Nanobody design against BTG from Parelaphostrongylus tenuis

An isoleucine in a loop of BTG, a protein of Parelaphostrongylus tenuis, lay at the centre of the site described here, with a helix bearing two glutamates nearby. The binder was a nanobody (VHH) of 113 residues. All structures and effects on binding were computed, and however reasonable they look, none was measured.

Target sequence: MYTELKELVNFLALYLLGIVPRRPASLFICQLANHLVHRFRGCQWDINNPKKDEQRRIVRLKVSGFTDQLITLAATEIGLSAEEILECLPDNIFLYINPGEVYYRAGEGSPPVPIWTGKAGVDPDLT

Starting nanobody: QVQLQESGGGLVQPGGSLRLSCAASGTIIKYHIMGWYRQAPGKERELVASIFSSGGTNYAESVEGRFTISRDNVKNTLYLQMNSLKPEDTAMYYCRDYKTKSWGQGTQVTVSS

Residues are numbered sequentially along each chain, without an antibody numbering scheme. At the start, the loop isoleucine, target Ile19, touched the binder's Ile33 in CDR1, Leu47 in the framework, Ser50 and Phe52 in CDR2, and Tyr98 in CDR3. The binder's framework Tyr37 hydrogen-bonded to the backbone of target Gly18, while CDR2 reached the target's helical Glu84 and Glu87. Each candidate carried one change and was compared with the baseline, the best design up to that point.

Candidate 1. Changing serine 53 to lysine in CDR2 gave weaker predicted binding. Ser53 had hydrogen-bonded to target Glu87 through both its backbone and its side chain, whereas the lysine variant could not be placed reliably. A positive charge might seem to suit a glutamate, but it probably could not replace the short, well-positioned hydroxyl.

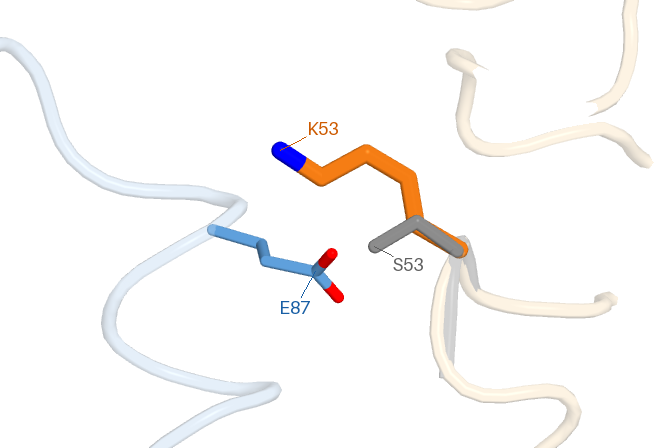
Serine 53 to lysine beside target Glu87, with the old side chain in gray, the new one in orange and target residues in blue. Throughout, dashed lines are the polar contacts of just the one model drawn; the text counts only contacts that most of the models share.

Candidate 2. With tyrosine 98 changed to tryptophan in CDR3, the nanobody was predicted to bind much worse. Tyr98 had rested against target Ile19, and the variant had no dependable binding geometry. The larger, hydroxyl-free ring may have fitted poorly beside the target loop.

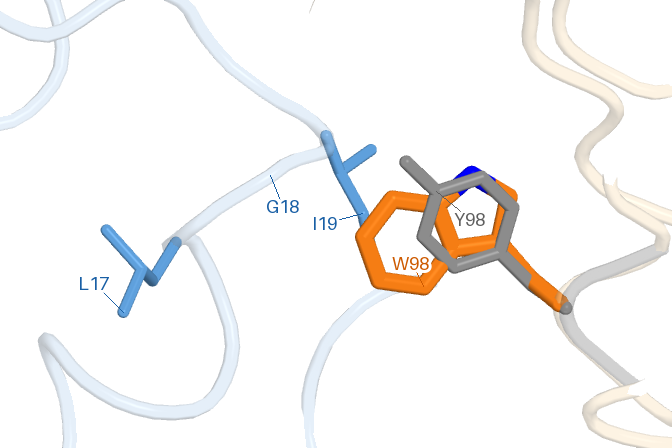
Tyrosine 98 to tryptophan, overlaid on the baseline pose near target Leu17, Gly18 and Ile19.

Candidate 3. Phenylalanine 52 to histidine, in CDR2, was expected to make a far weaker binder. Phe52 had spanned the site, touching target Ile19 in the loop and Glu84, Glu87 and Cys88 in the helix. Histidine's contacts were uncertain, but its smaller, more polar ring was probably a poor cover for that surface.

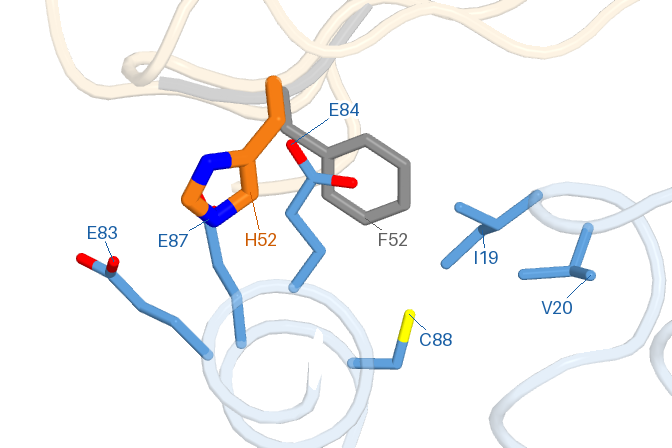
Phenylalanine 52 to histidine, overlaid on the baseline pose near target Ile19, Glu84, Glu87 and Cys88.

Candidate 4. Predicted binding was weaker after changing glycine 56 to arginine in CDR2. Gly56 had only grazed target Glu84. Arginine could in principle form a salt bridge there, but no trustworthy arrangement emerged, perhaps because the long, flexible side chain did not line up with the carboxylate.

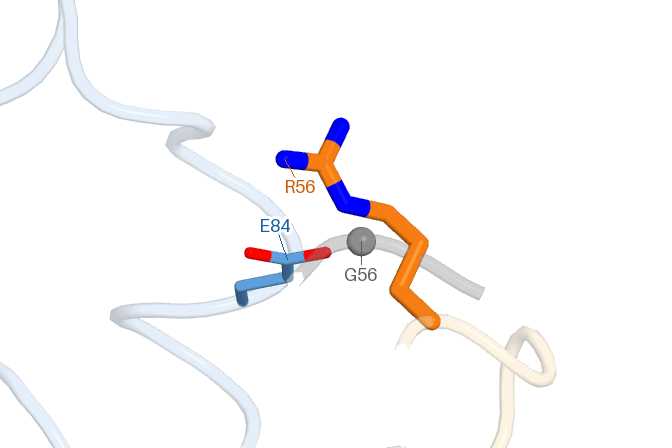
Glycine 56 to arginine beside target Glu84.

Candidate 5. Changing glycine 56 to phenylalanine made predicted binding much weaker. Glycine's faint contact with target Glu84 gave way to an unresolved interface. A phenyl ring offers a carboxylate no hydrogen bond, so it may have added bulk without a compensating interaction.

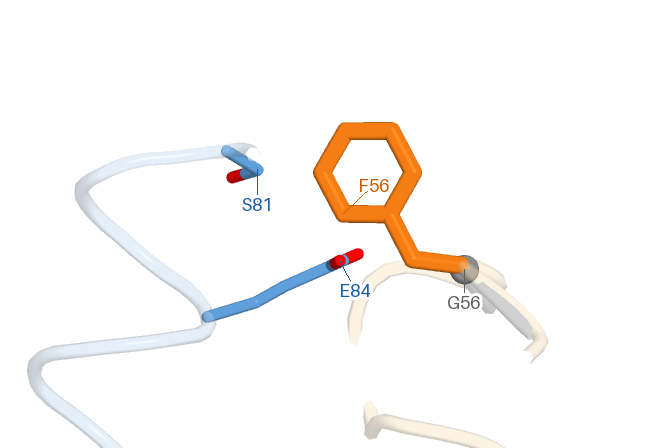
Glycine 56 to phenylalanine, overlaid on the baseline pose near target Ser81 and Glu84.

Candidate 6. The variant with tyrosine 59 changed to isoleucine, at the end of CDR2, was predicted to bind far worse. Tyr59 had merely brushed target Pro21, and the variant's position on the target was unclear. So marginal a contact did not explain the loss.

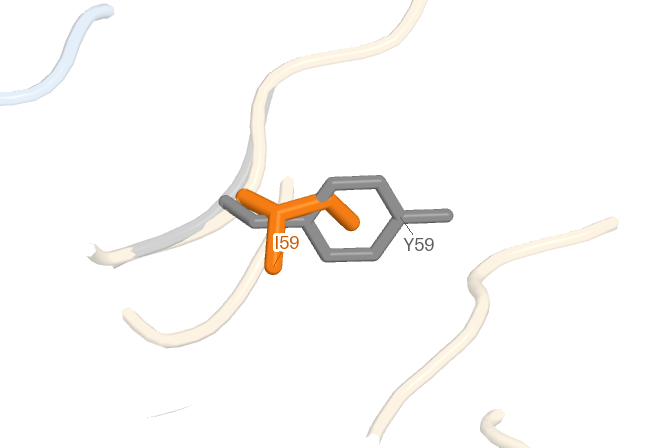
Tyrosine 59 to isoleucine, overlaid on the baseline pose, with no target residue close enough to draw.

Candidate 7. Tyrosine 98 to phenylalanine was expected to give a weaker binder. The change kept the ring that had touched target Ile19 and removed only its hydroxyl, yet the complex could not be modelled with confidence. The drop was smaller than with tryptophan, suggesting that both ring size and the hydroxyl mattered.

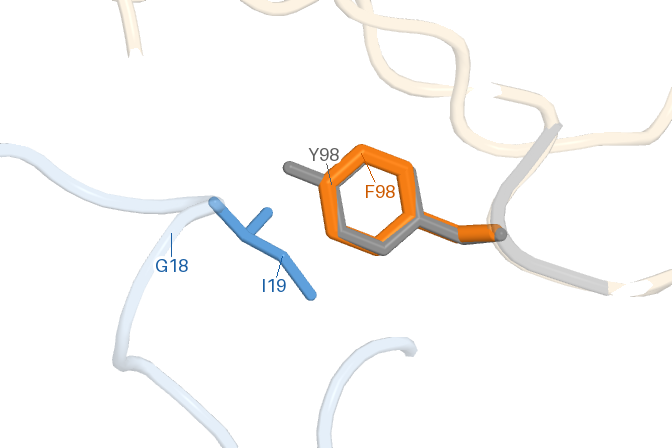
Tyrosine 98 to phenylalanine, overlaid on the baseline pose near target Gly18 and Ile19.

Candidate 8. For tyrosine 59 to asparagine, predicted binding was much weaker. No reliable contacts replaced the light touch on target Pro21. Since a small polar residue fared as badly as a branched nonpolar one, the tyrosine may have been supporting the nanobody's own structure.

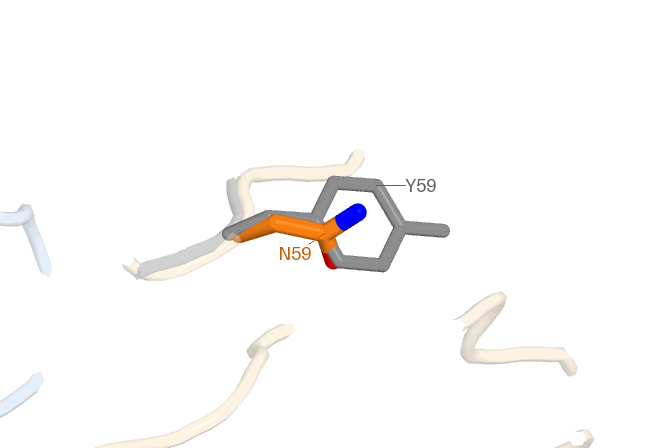
Tyrosine 59 to asparagine, overlaid on the baseline pose, with no target residue within drawing range.

Candidate 9. Changing phenylalanine 52 to leucine produced a design predicted to bind far worse. Leucine retained nonpolar character but gave no convincing pose. It probably lacked the broad, flat face with which Phe52 had reached both target Ile19 and the helix.

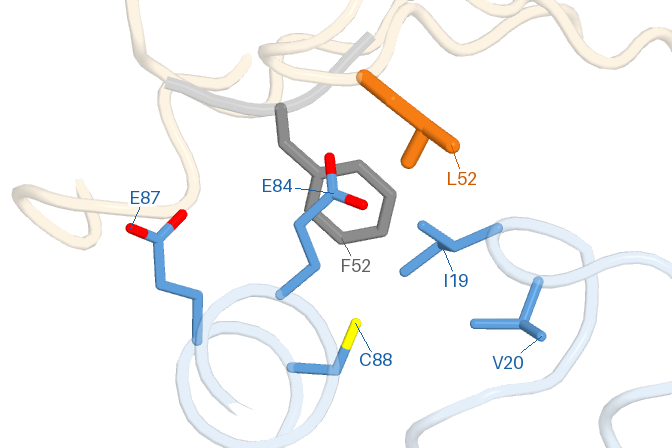
Phenylalanine 52 to leucine among target Ile19, Val20, Glu84, Glu87 and Cys88.

Candidate 10. Phenylalanine 52 to glycine left predicted binding far weaker, with the interface undefined. Removing the side chain presumably opened a gap between target Ile19 and Cys88 and made CDR2 more flexible.

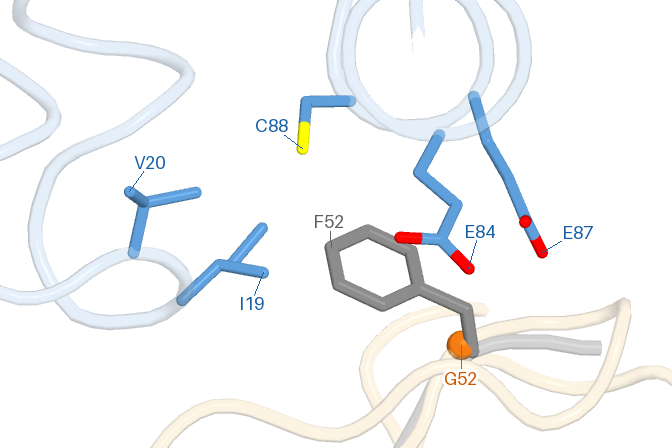
Phenylalanine 52 to glycine, overlaid on the baseline pose near target Ile19, Glu84, Glu87 and Cys88.

Candidate 11. With tyrosine 59 changed to methionine, the nanobody was expected to be a weaker binder. The loss was milder than with isoleucine or asparagine, although placement remained uncertain. Methionine may have filled more of the ring's space, but the slight original contact with target Pro21 could not account for these differences.

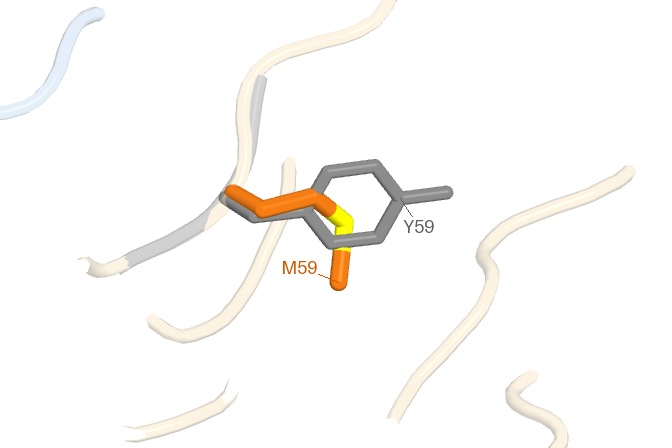
Tyrosine 59 to methionine, overlaid on the baseline pose, with no target residue near enough to show.

Candidate 12. Serine 53 to alanine was predicted to bind much worse. Alanine lacks the hydroxyl that had bonded to target Glu87, and the variant settled into no clear pose. Lysine, which can still donate hydrogen bonds, had cost less, consistent with this position needing a side-chain donor.

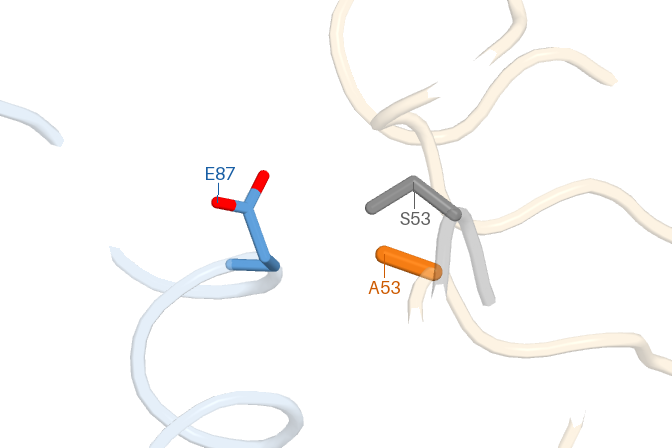
Serine 53 to alanine beside target Glu87.

Candidate 13. Predicted binding was far weaker on changing serine 54 to tyrosine in CDR2. Ser54 had hydrogen-bonded to target Glu84, while the tyrosine's contacts could not be established. Its hydroxyl sits much farther from the backbone and probably could not make the same bond.

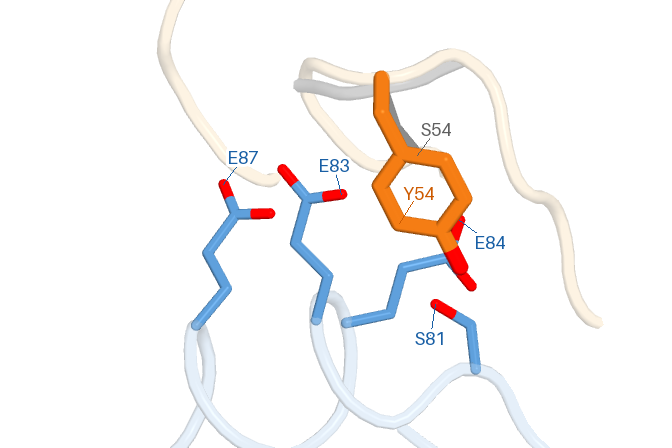
Serine 54 to tyrosine, overlaid on the baseline pose near target Ser81, Glu83, Glu84 and Glu87.

Candidate 14. Changing phenylalanine 52 to isoleucine was expected to yield a much weaker binder. The bridge from target Ile19 to the helix had no reliable counterpart in the variant. As with leucine, a nonpolar side chain without the ring's shape appeared insufficient. The starting nanobody remained the baseline.

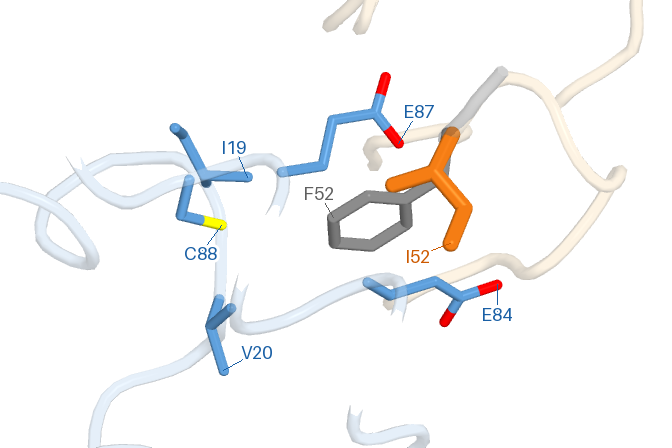
Phenylalanine 52 to isoleucine, overlaid on the baseline pose near target Ile19, Glu84, Glu87 and Cys88.

Candidate 15. With asparagine 58 changed to leucine in CDR2, the nanobody was predicted to bind better. Asn58 had touched only target Pro21, whereas Leu58 lay against both Val20 and Pro21, and the binder's Leu47 also reached Val20. Binder Ile33 lost contact with target Cys88, and binder Phe52 with target Glu87. Matching a nonpolar stretch of loop with a nonpolar side chain seemed to outweigh those losses. This candidate became the baseline.

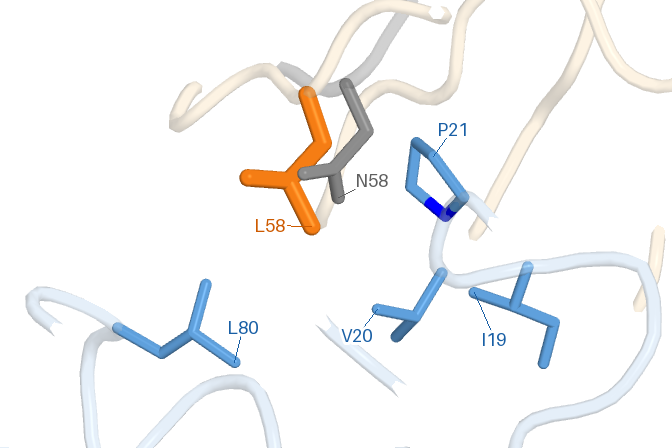
Asparagine 58 to leucine beside target Ile19, Val20, Pro21 and Leu80.

Candidate 16. Glycine 56 to histidine, made on the Leu58 baseline, gave stronger predicted binding. Where glycine had hardly reached target Glu84, His56 lay against it and formed a hydrogen bond. The binder's Phe52 also gained contact with target Leu80, and its Tyr98 now touched target Gly18 and hydrogen-bonded to that residue's backbone. A compact ring with a donor probably suited the glutamate better than arginine or phenylalanine, although those had been tested without Leu58. The change was carried forward.

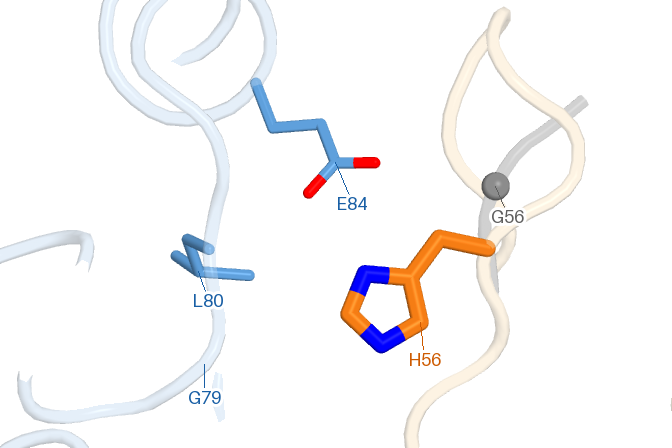
Glycine 56 to histidine beside target Gly79, Leu80 and Glu84.

Candidate 17. Changing serine 50 to methionine in CDR2 made predicted binding much weaker. Ser50 had touched target Ile19 and hydrogen-bonded to its backbone, and the variant could not be positioned with any certainty. Methionine cannot donate that bond and may have crowded the loop, so the serine was kept.

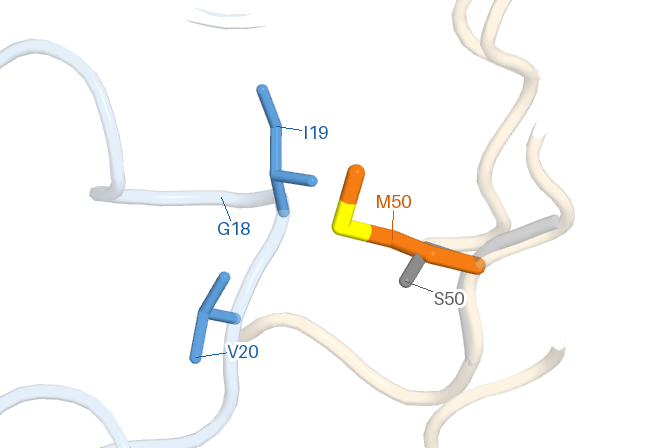
Serine 50 to methionine, overlaid on the baseline pose near target Gly18, Ile19 and Val20.

The best design overall was candidate 16, which combined asparagine 58 to leucine with glycine 56 to histidine. It was predicted to bind far better than the starting nanobody, with moderate confidence in the modelled interface. That model also showed a salt bridge between the binder's framework Glu61 and target Arg23.

Final nanobody: QVQLQESGGGLVQPGGSLRLSCAASGTIIKYHIMGWYRQAPGKERELVASIFSSGHTLYAESVEGRFTISRDNVKNTLYLQMNSLKPEDTAMYYCRDYKTKSWGQGTQVTVSS

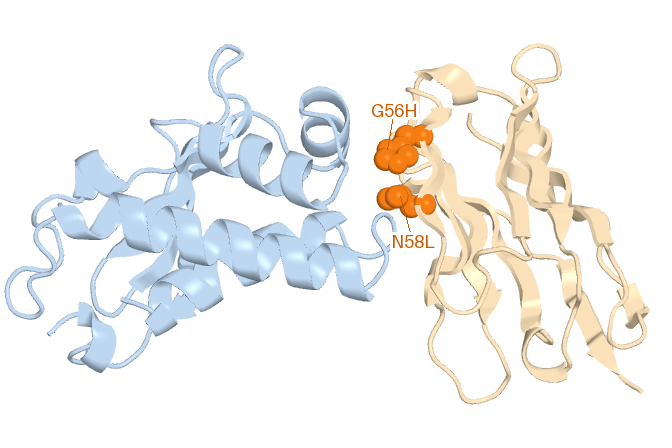
The whole final complex, with the target in pale blue, the binder in pale orange and the changed side chains, His56 and Leu58, as orange spheres.

Along the target loop from Gly18 to Pro21, the predictions favored nonpolar cover combined with hydrogen bonds to the backbone. On the binder, this meant phenylalanine at 52 to span Ile19 and the helix, leucine at 58 against Val20 and Pro21, a small serine at 50, and tyrosine at 98 with its hydroxyl intact. Binder Ile33, Tyr37 and Leu47 also contacted this loop but were never varied.

At the target's Glu84 and Glu87, the predictions favored compact hydrogen-bond donors: serines at binder positions 53 and 54, and histidine at 56. They argued against long positive side chains at 53 or 56, alanine at 53, tyrosine at 54, phenylalanine at 56, methionine at 50, and smaller or more polar residues at 52. They also favored keeping the binder's Tyr59, despite how little it touched the target.